The target is the UPF0235 protein Dalk_4809 from Desulfobacterales.

Target sequence: MMPGLVAEKDGGLVFPIKVLPRSSVNAVVGLQDGALKIKLKAPPVGGAANKMCIQFLAKTLKLPKSSIKILSGETGRSKQIMVRPREEGSKKELARLRKIIEELAV

Starting nanobody, numbered sequentially along its chain: EVQLVESGGGLVQTGGSLRLSCTASGSISIFGSMGWYRQVPGTQYELVAGITLDGGTLYEDSVKGRFTISRDNAKNTLYLQMNSLKPEDTGMYYCAGREVDTGERSWGQGTQVTVSS

The predicted pose of the binder on its target:
């Protein structure tokens, strides 16, 4: 298990992100303070940034949006994200998702 | 365009140590994160270790406790100290850096590490 970024919880993976809203692009731009730094086009108001965040992560991880939850920080720029594998209970899919998430950071 | 050049690879016995260096042609502070990837022939690249501009680190499970990543911004150099090497660590090691503003990744050309039994 690689410490710091991604933790396994309840059959899914949990990782922190830090959102930079009102950007010109949607992109992962590395790590900041141990969290994935993500630029999003959406303004930082209402649910627009949260919806765009879930859409961006779903596309990036090739998961349905329903597999991605914001566990905490819905009103802030620092958020805890949970993702679940397409196939429930698949340890192979969890390992692949962990690898993708960690490789986004570097 | 910052160029990354790896060095320090070679042949070493099981249990031995190597120190990889990755020297940049310009400031490495343009990278929000840097890391080492490796590729065993016939496989995909895998992240071995990463380090952020503020000093946070992450390691692949199989190298944790054996490898240490570090960076020296004054020398524009990234290091990977590899201890207790195993045959499974054999592969081509690549330095990579991810630019802060764009998220674009720059790669070196690789340095070979071969661990004999």

Every structure here is computed, and every statement about binding rests on a prediction, not a measurement.

The first variant changes binder Gly50 to Arg in CDR2, where the glycine only grazes the target's last residue, Val106. It ranks far lower than the starting design, which remains the template, the best design so far. No reliable pose emerges. The nearby target residues Leu31, Ala105 and Val106 have nonpolar side chains, so arginine's charge may be poorly accommodated.

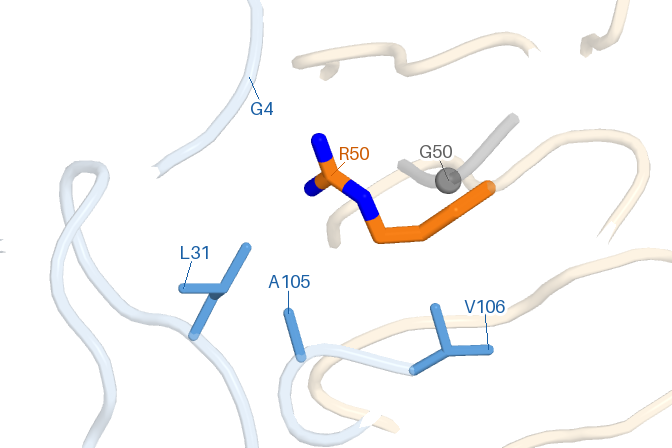
Gly50 to Arg, with the old residue in gray, the new one in orange, and target Gly4, Leu31, Ala105 and Val106 in blue. The close-ups each come from a single predicted structure, whose polar contacts are dashed; the text counts only contacts that most of the models share.

In CDR1, the next variant changes Ser33 to Tyr. The serine hydrogen-bonds to the backbone of target Ala105. This change is predicted to weaken binding greatly, and the model cannot place the binder with confidence. Tyrosine also has a hydroxyl, but holds it beyond a large ring, probably too far out to make the same bond.

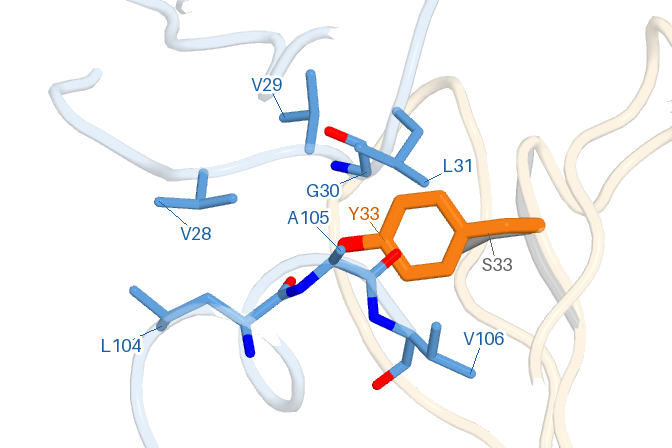
Ser33 to Tyr, shown with target Val28 through Leu31 and Leu104 through Val106.

Gly103 to Gln alters a CDR3 residue that lightly brushes target Val28 and Val29. The variant ranks lower, and its pose is uncertain. Glycine takes little room and allows unusual backbone angles, either of which could matter in this loop.

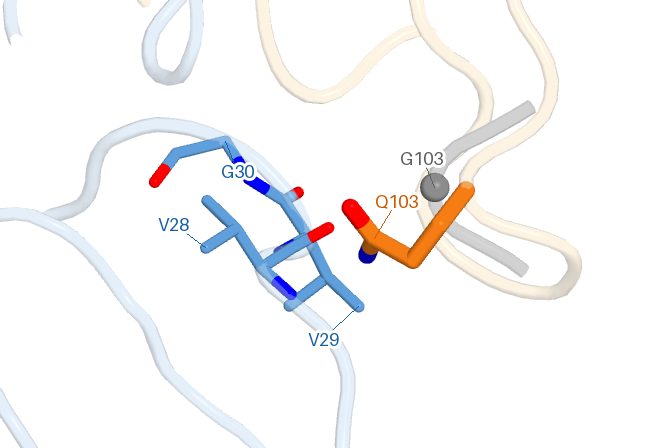
Gly103 to Gln, beside target Val28, Val29 and Gly30.

Two changes come together next, Gly35 to Tyr in CDR1 and Gly50 to Ala in CDR2. Both glycines make only marginal contact with target Val106. Predicted binding is much weaker, with no dependable pose. A tyrosine ring could crowd the end of the target chain, but its effect cannot be separated from the alanine's.

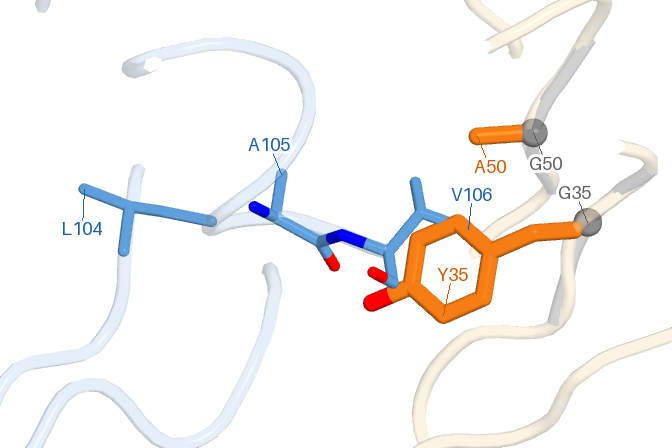
Gly35 to Tyr and Gly50 to Ala, near target Leu104, Ala105 and Val106.

Another pair is Ser33 to Leu and Arg98 to Leu. Ser33 bonds to the backbone of target Ala105, while Arg98, in CDR3, lies against target Val29 and Val106 and hydrogen-bonds to the backbone of Glu103 and Leu104. The variant ranks far lower and has no trustworthy pose. Leucine side chains cannot hydrogen-bond, so both positions probably lose their hold on the target backbone, though the share of each is unknown.

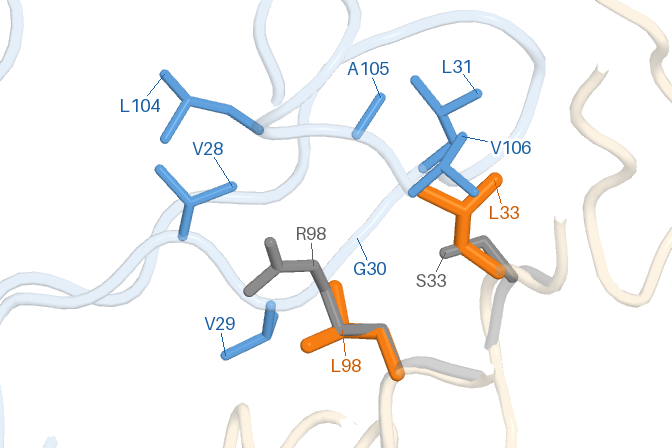
Ser33 to Leu and Arg98 to Leu, with target Val28 through Leu31 and Leu104 through Val106.

Binder Gly103, at the edge of target Val28 and Val29, now changes to Lys. This is predicted to weaken binding, and the placement is unresolved. Since neutral glutamine and positive lysine both fall short, the loss of glycine's small size or flexibility is a likelier cause than charge.

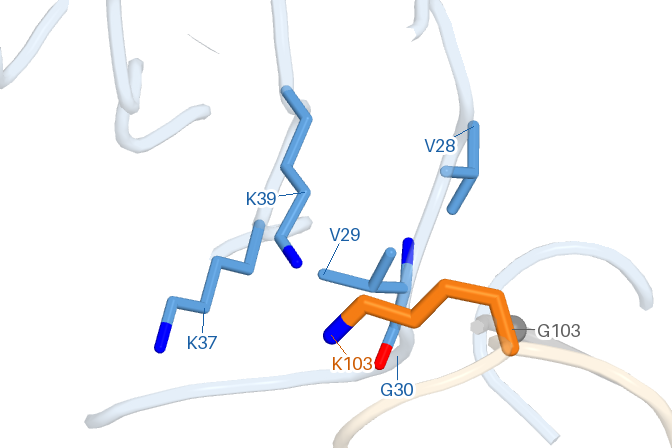
Gly103 to Lys, near target Val28, Val29, Gly30, Lys37 and Lys39.

Also in CDR3, a variant combines Thr102 to Ser with Arg105 to Tyr. The threonine scarcely reaches target Val29, whereas the arginine hydrogen-bonds to the backbone of target Glu103 and Val106. The pair ranks far below the template, without a credible pose. Arginine suits the exposed backbone oxygens at the end of a helix, so its loss is the likelier cause, although neither change is tested alone.

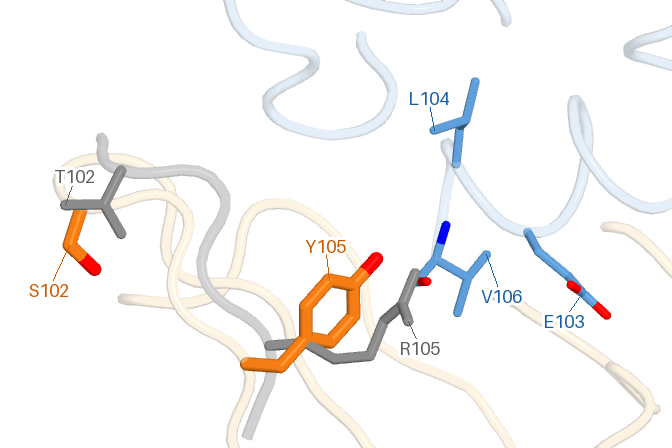
Thr102 to Ser and Arg105 to Tyr, with target Glu103, Leu104 and Val106.

Thr57 to Ile changes a CDR2 residue that has no consistent contact with the target. The variant ranks higher and becomes the template. The isoleucine makes no steady contact either, but its neighbors do: Thr52 now rests against target Ala105, Leu53 meets target Gln32, and Asp54 forms a backbone-to-backbone hydrogen bond with target Leu31. Meanwhile, Ser33 loses its bond to Ala105, Tyr37 its bond to Val106, and Arg98 its packing against Val106. The effect appears indirect, perhaps through a shift in how CDR2 sits.

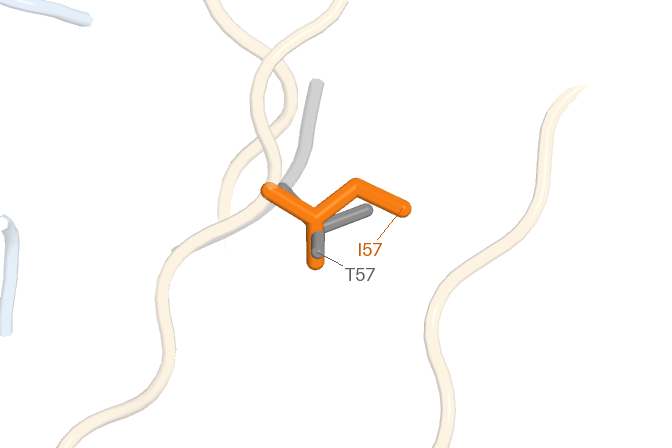
Thr57 to Ile, with no target residue close enough to be drawn.

On this template, the next variant changes Arg98 to Ser. The arginine hydrogen-bonds to the backbone of target Val28, Leu104 and Val106 and leans on Val29. Predicted binding drops sharply, and no convincing pose is found. This single change shows that Arg98 matters in its own right. Serine is polar, but presumably too short to link the target's strand to its chain end.

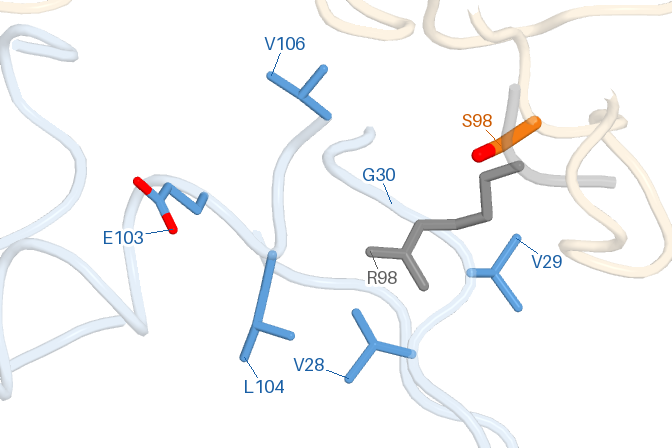
Arg98 to Ser, among target Val28, Val29, Gly30, Glu103, Leu104 and Val106.

Gly35 to Arg is then paired with Leu53 to Met. The glycine just reaches target Val106, and the leucine sits against target Gln32. This variant ranks much lower, with an uncertain pose. Both variants that put a large residue at position 35 fare badly, which suggests limited room there, but each also carries another change.

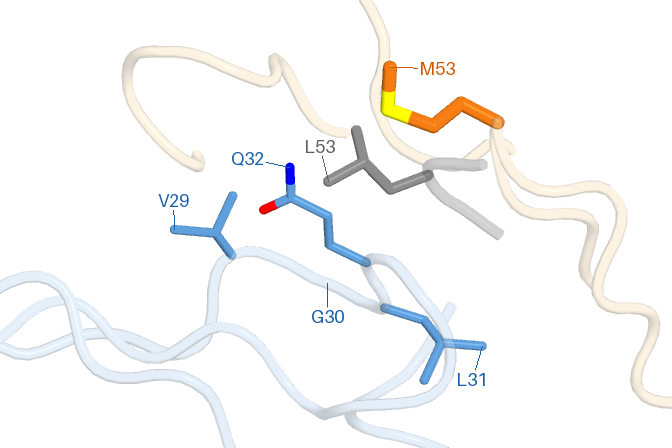
Leu53 to Met, alongside target Val29, Gly30, Leu31 and Gln32.

Next come Tyr59 to His and Arg98 to Ala. Tyr59, in CDR2, makes glancing contact with target Met1, while Arg98 has its backbone bonds to target Val28, Leu104 and Val106 and its contact with Val29. The combination is predicted to weaken binding greatly and cannot be placed reliably. Removing the arginine is probably enough to explain this, so little is learned about histidine at 59.

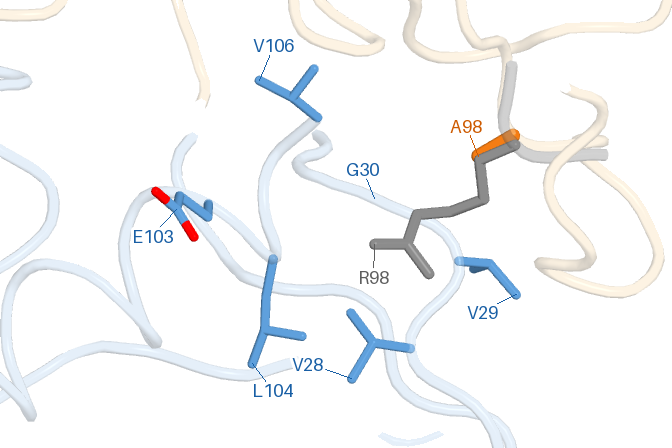
Arg98 to Ala, with target Val28, Val29, Gly30, Glu103, Leu104 and Val106.

A further variant joins Ile30 to Ser with Arg98 to Leu. Ile30, in CDR1, has no lasting target contact, and Arg98 again spans the target's strand and chain end. The result ranks far lower, and its pose is in doubt. Leucine could offer nonpolar contact to target Val29, but none of arginine's side-chain hydrogen bonds. Any effect of Ser30 is hidden.

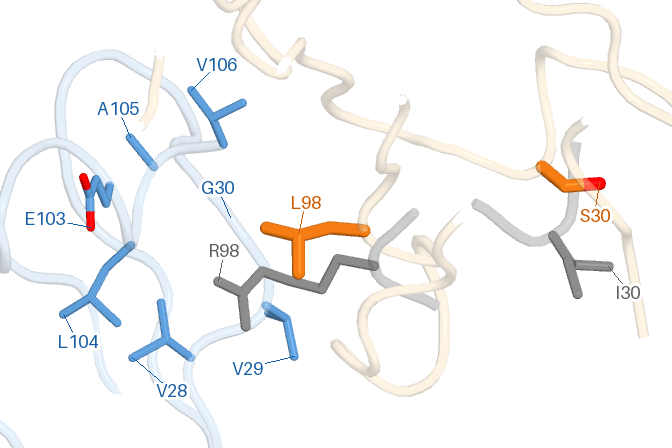
Ile30 to Ser and Arg98 to Leu, shown with target Val28 through Gly30 and Glu103 through Val106.

Thr52 to Ser removes a methyl group from a CDR2 residue that packs against target Leu31 and Ala105. The change is predicted to strengthen binding, and it joins Ile57 in the template. Ser52 keeps only the Leu31 contact. Ser33 regains its bond to the backbone of Ala105, and Tyr37 now packs against target Glu103 and bonds to its backbone. Packing is lost between Ser33 and Val106, Leu47 and Glu103, and Leu53 and Gln32. The smaller side chain may let the target's chain end settle into a more favorable position.

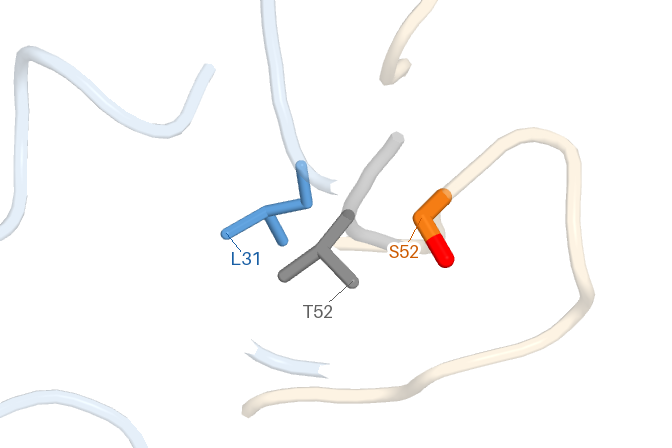
Thr52 to Ser, next to target Leu31.

The following variant makes Gly50 to Met and Asp101 to Gln. Gly50 hardly meets target Val106, while Asp101, in CDR3, forms a salt bridge with target Lys39 and also bonds to it through the binder's backbone. The pair ranks higher, and both changes enter the template. Met50 packs against target Leu31, Ala105 and Val106, and Gln101 keeps the backbone bond without the salt bridge. Ser33 gains a bond to the backbone of Leu31, while Tyr37 loses its bond to Glu103.

A flexible, uncharged methionine plausibly fills a nonpolar gap where arginine's charge is unwelcome. The earlier alanine would fill little of it, and came with Tyr35. Still, neither Met50 nor Gln101 is tested alone, so the gain belongs to the pair.

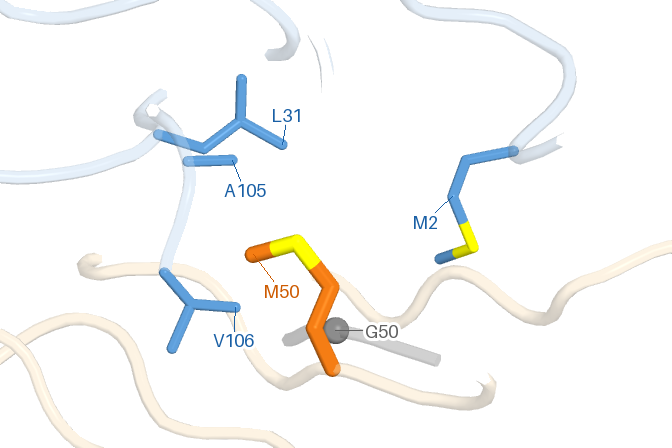
Gly50 to Met, among target Met2, Leu31, Ala105 and Val106.

Leu53 to Ile now accompanies Arg98 to Ala. In this template, Leu53 lies against target Gly30 and Leu31 and shares a backbone hydrogen bond with Leu31. Arg98 bonds to the backbone of target Glu103 and Leu104 and packs against Leu104 and Val106. The variant ranks far lower, with no settled pose. The missing arginine is again the likely cause, leaving the effect of Ile53 unknown.

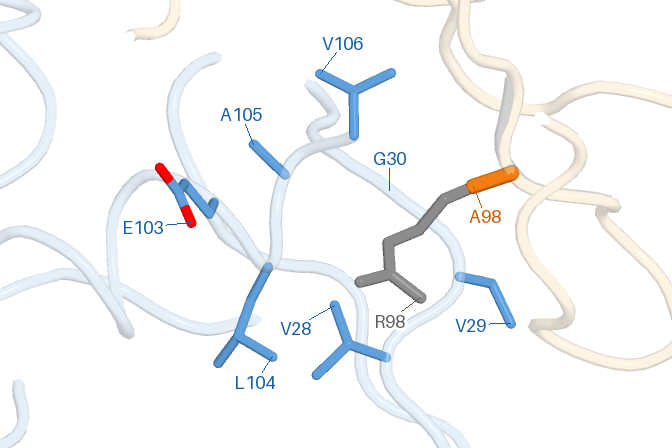
Arg98 to Ala, beside target Val28 through Gly30 and Glu103 through Val106.

Another variant combines Tyr59 to Met with Arg98 to Trp. The tyrosine skims target Met1, Met2 and Pro3, and the arginine holds the target's end at Glu103, Leu104 and Val106. The changes are predicted to weaken binding severely, and the pose is unreliable. Tryptophan is large, but its rigid ring and lone donor probably cannot reproduce arginine's hydrogen bonds. The part played by Met59 is unresolved.

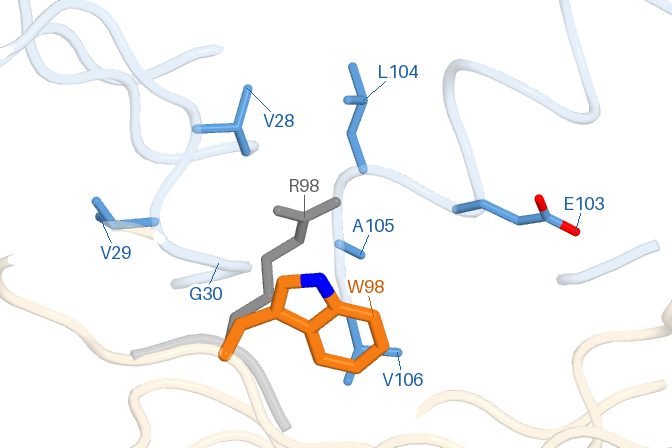
Arg98 to Trp, near target Val28 through Gly30 and Glu103 through Val106.

The best design overall carries Gly50 to Met, Thr52 to Ser, Thr57 to Ile and Asp101 to Gln. It ranks far higher than the starting design, and its interface is predicted with confidence.

Final sequence: EVQLVESGGGLVQTGGSLRLSCTASGSISIFGSMGWYRQVPGTQYELVAMISLDGGILYEDSVKGRFTISRDNAKNTLYLQMNSLKPEDTGMYYCAGREVQTGERSWGQGTQVTVSS

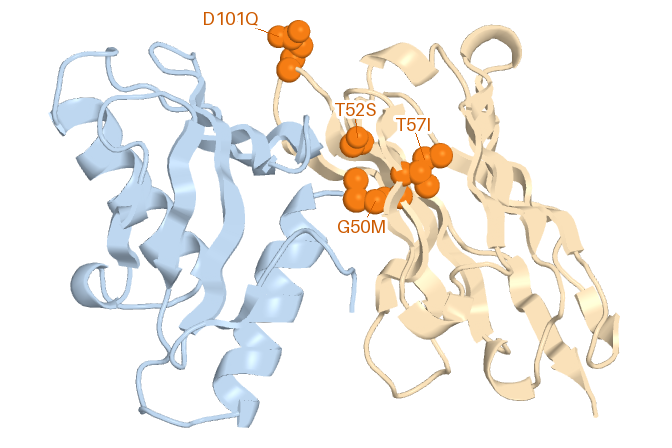
The whole final complex, with the target in pale blue, the binder in pale orange, and the side chains that differ from the start as orange spheres.

The predictions favor a binder that holds the target's chain end, Glu103 through Val106, together with the strand around Leu31. The exposed backbone there calls for hydrogen-bonding side chains: above all arginine at binder position 98, small polar serine at 33, and probably arginine at 105. The nonpolar patch of target Leu31, Ala105 and Val106 appears to suit methionine at 50, with serine preferred to threonine beside it at 52. Isoleucine at 57 is favored without a steady contact of its own, and position 101 can bond to target Lys39 through its backbone without needing a negative charge.

Around this core, binder Leu53 pairs with the backbone of target Leu31, and framework Tyr37 and Leu47 pack against target Val106. Binder Gln44 and Tyr45 reach target Lys99, and binder Glu60 and Asp61 meet target Met1, though none of these framework positions is tested. The predictions argue against replacing Arg98, putting arginine at 50 or a bulky residue at 33, and exchanging Gly103 for a long side chain. With less certainty, they also favor keeping position 35 small.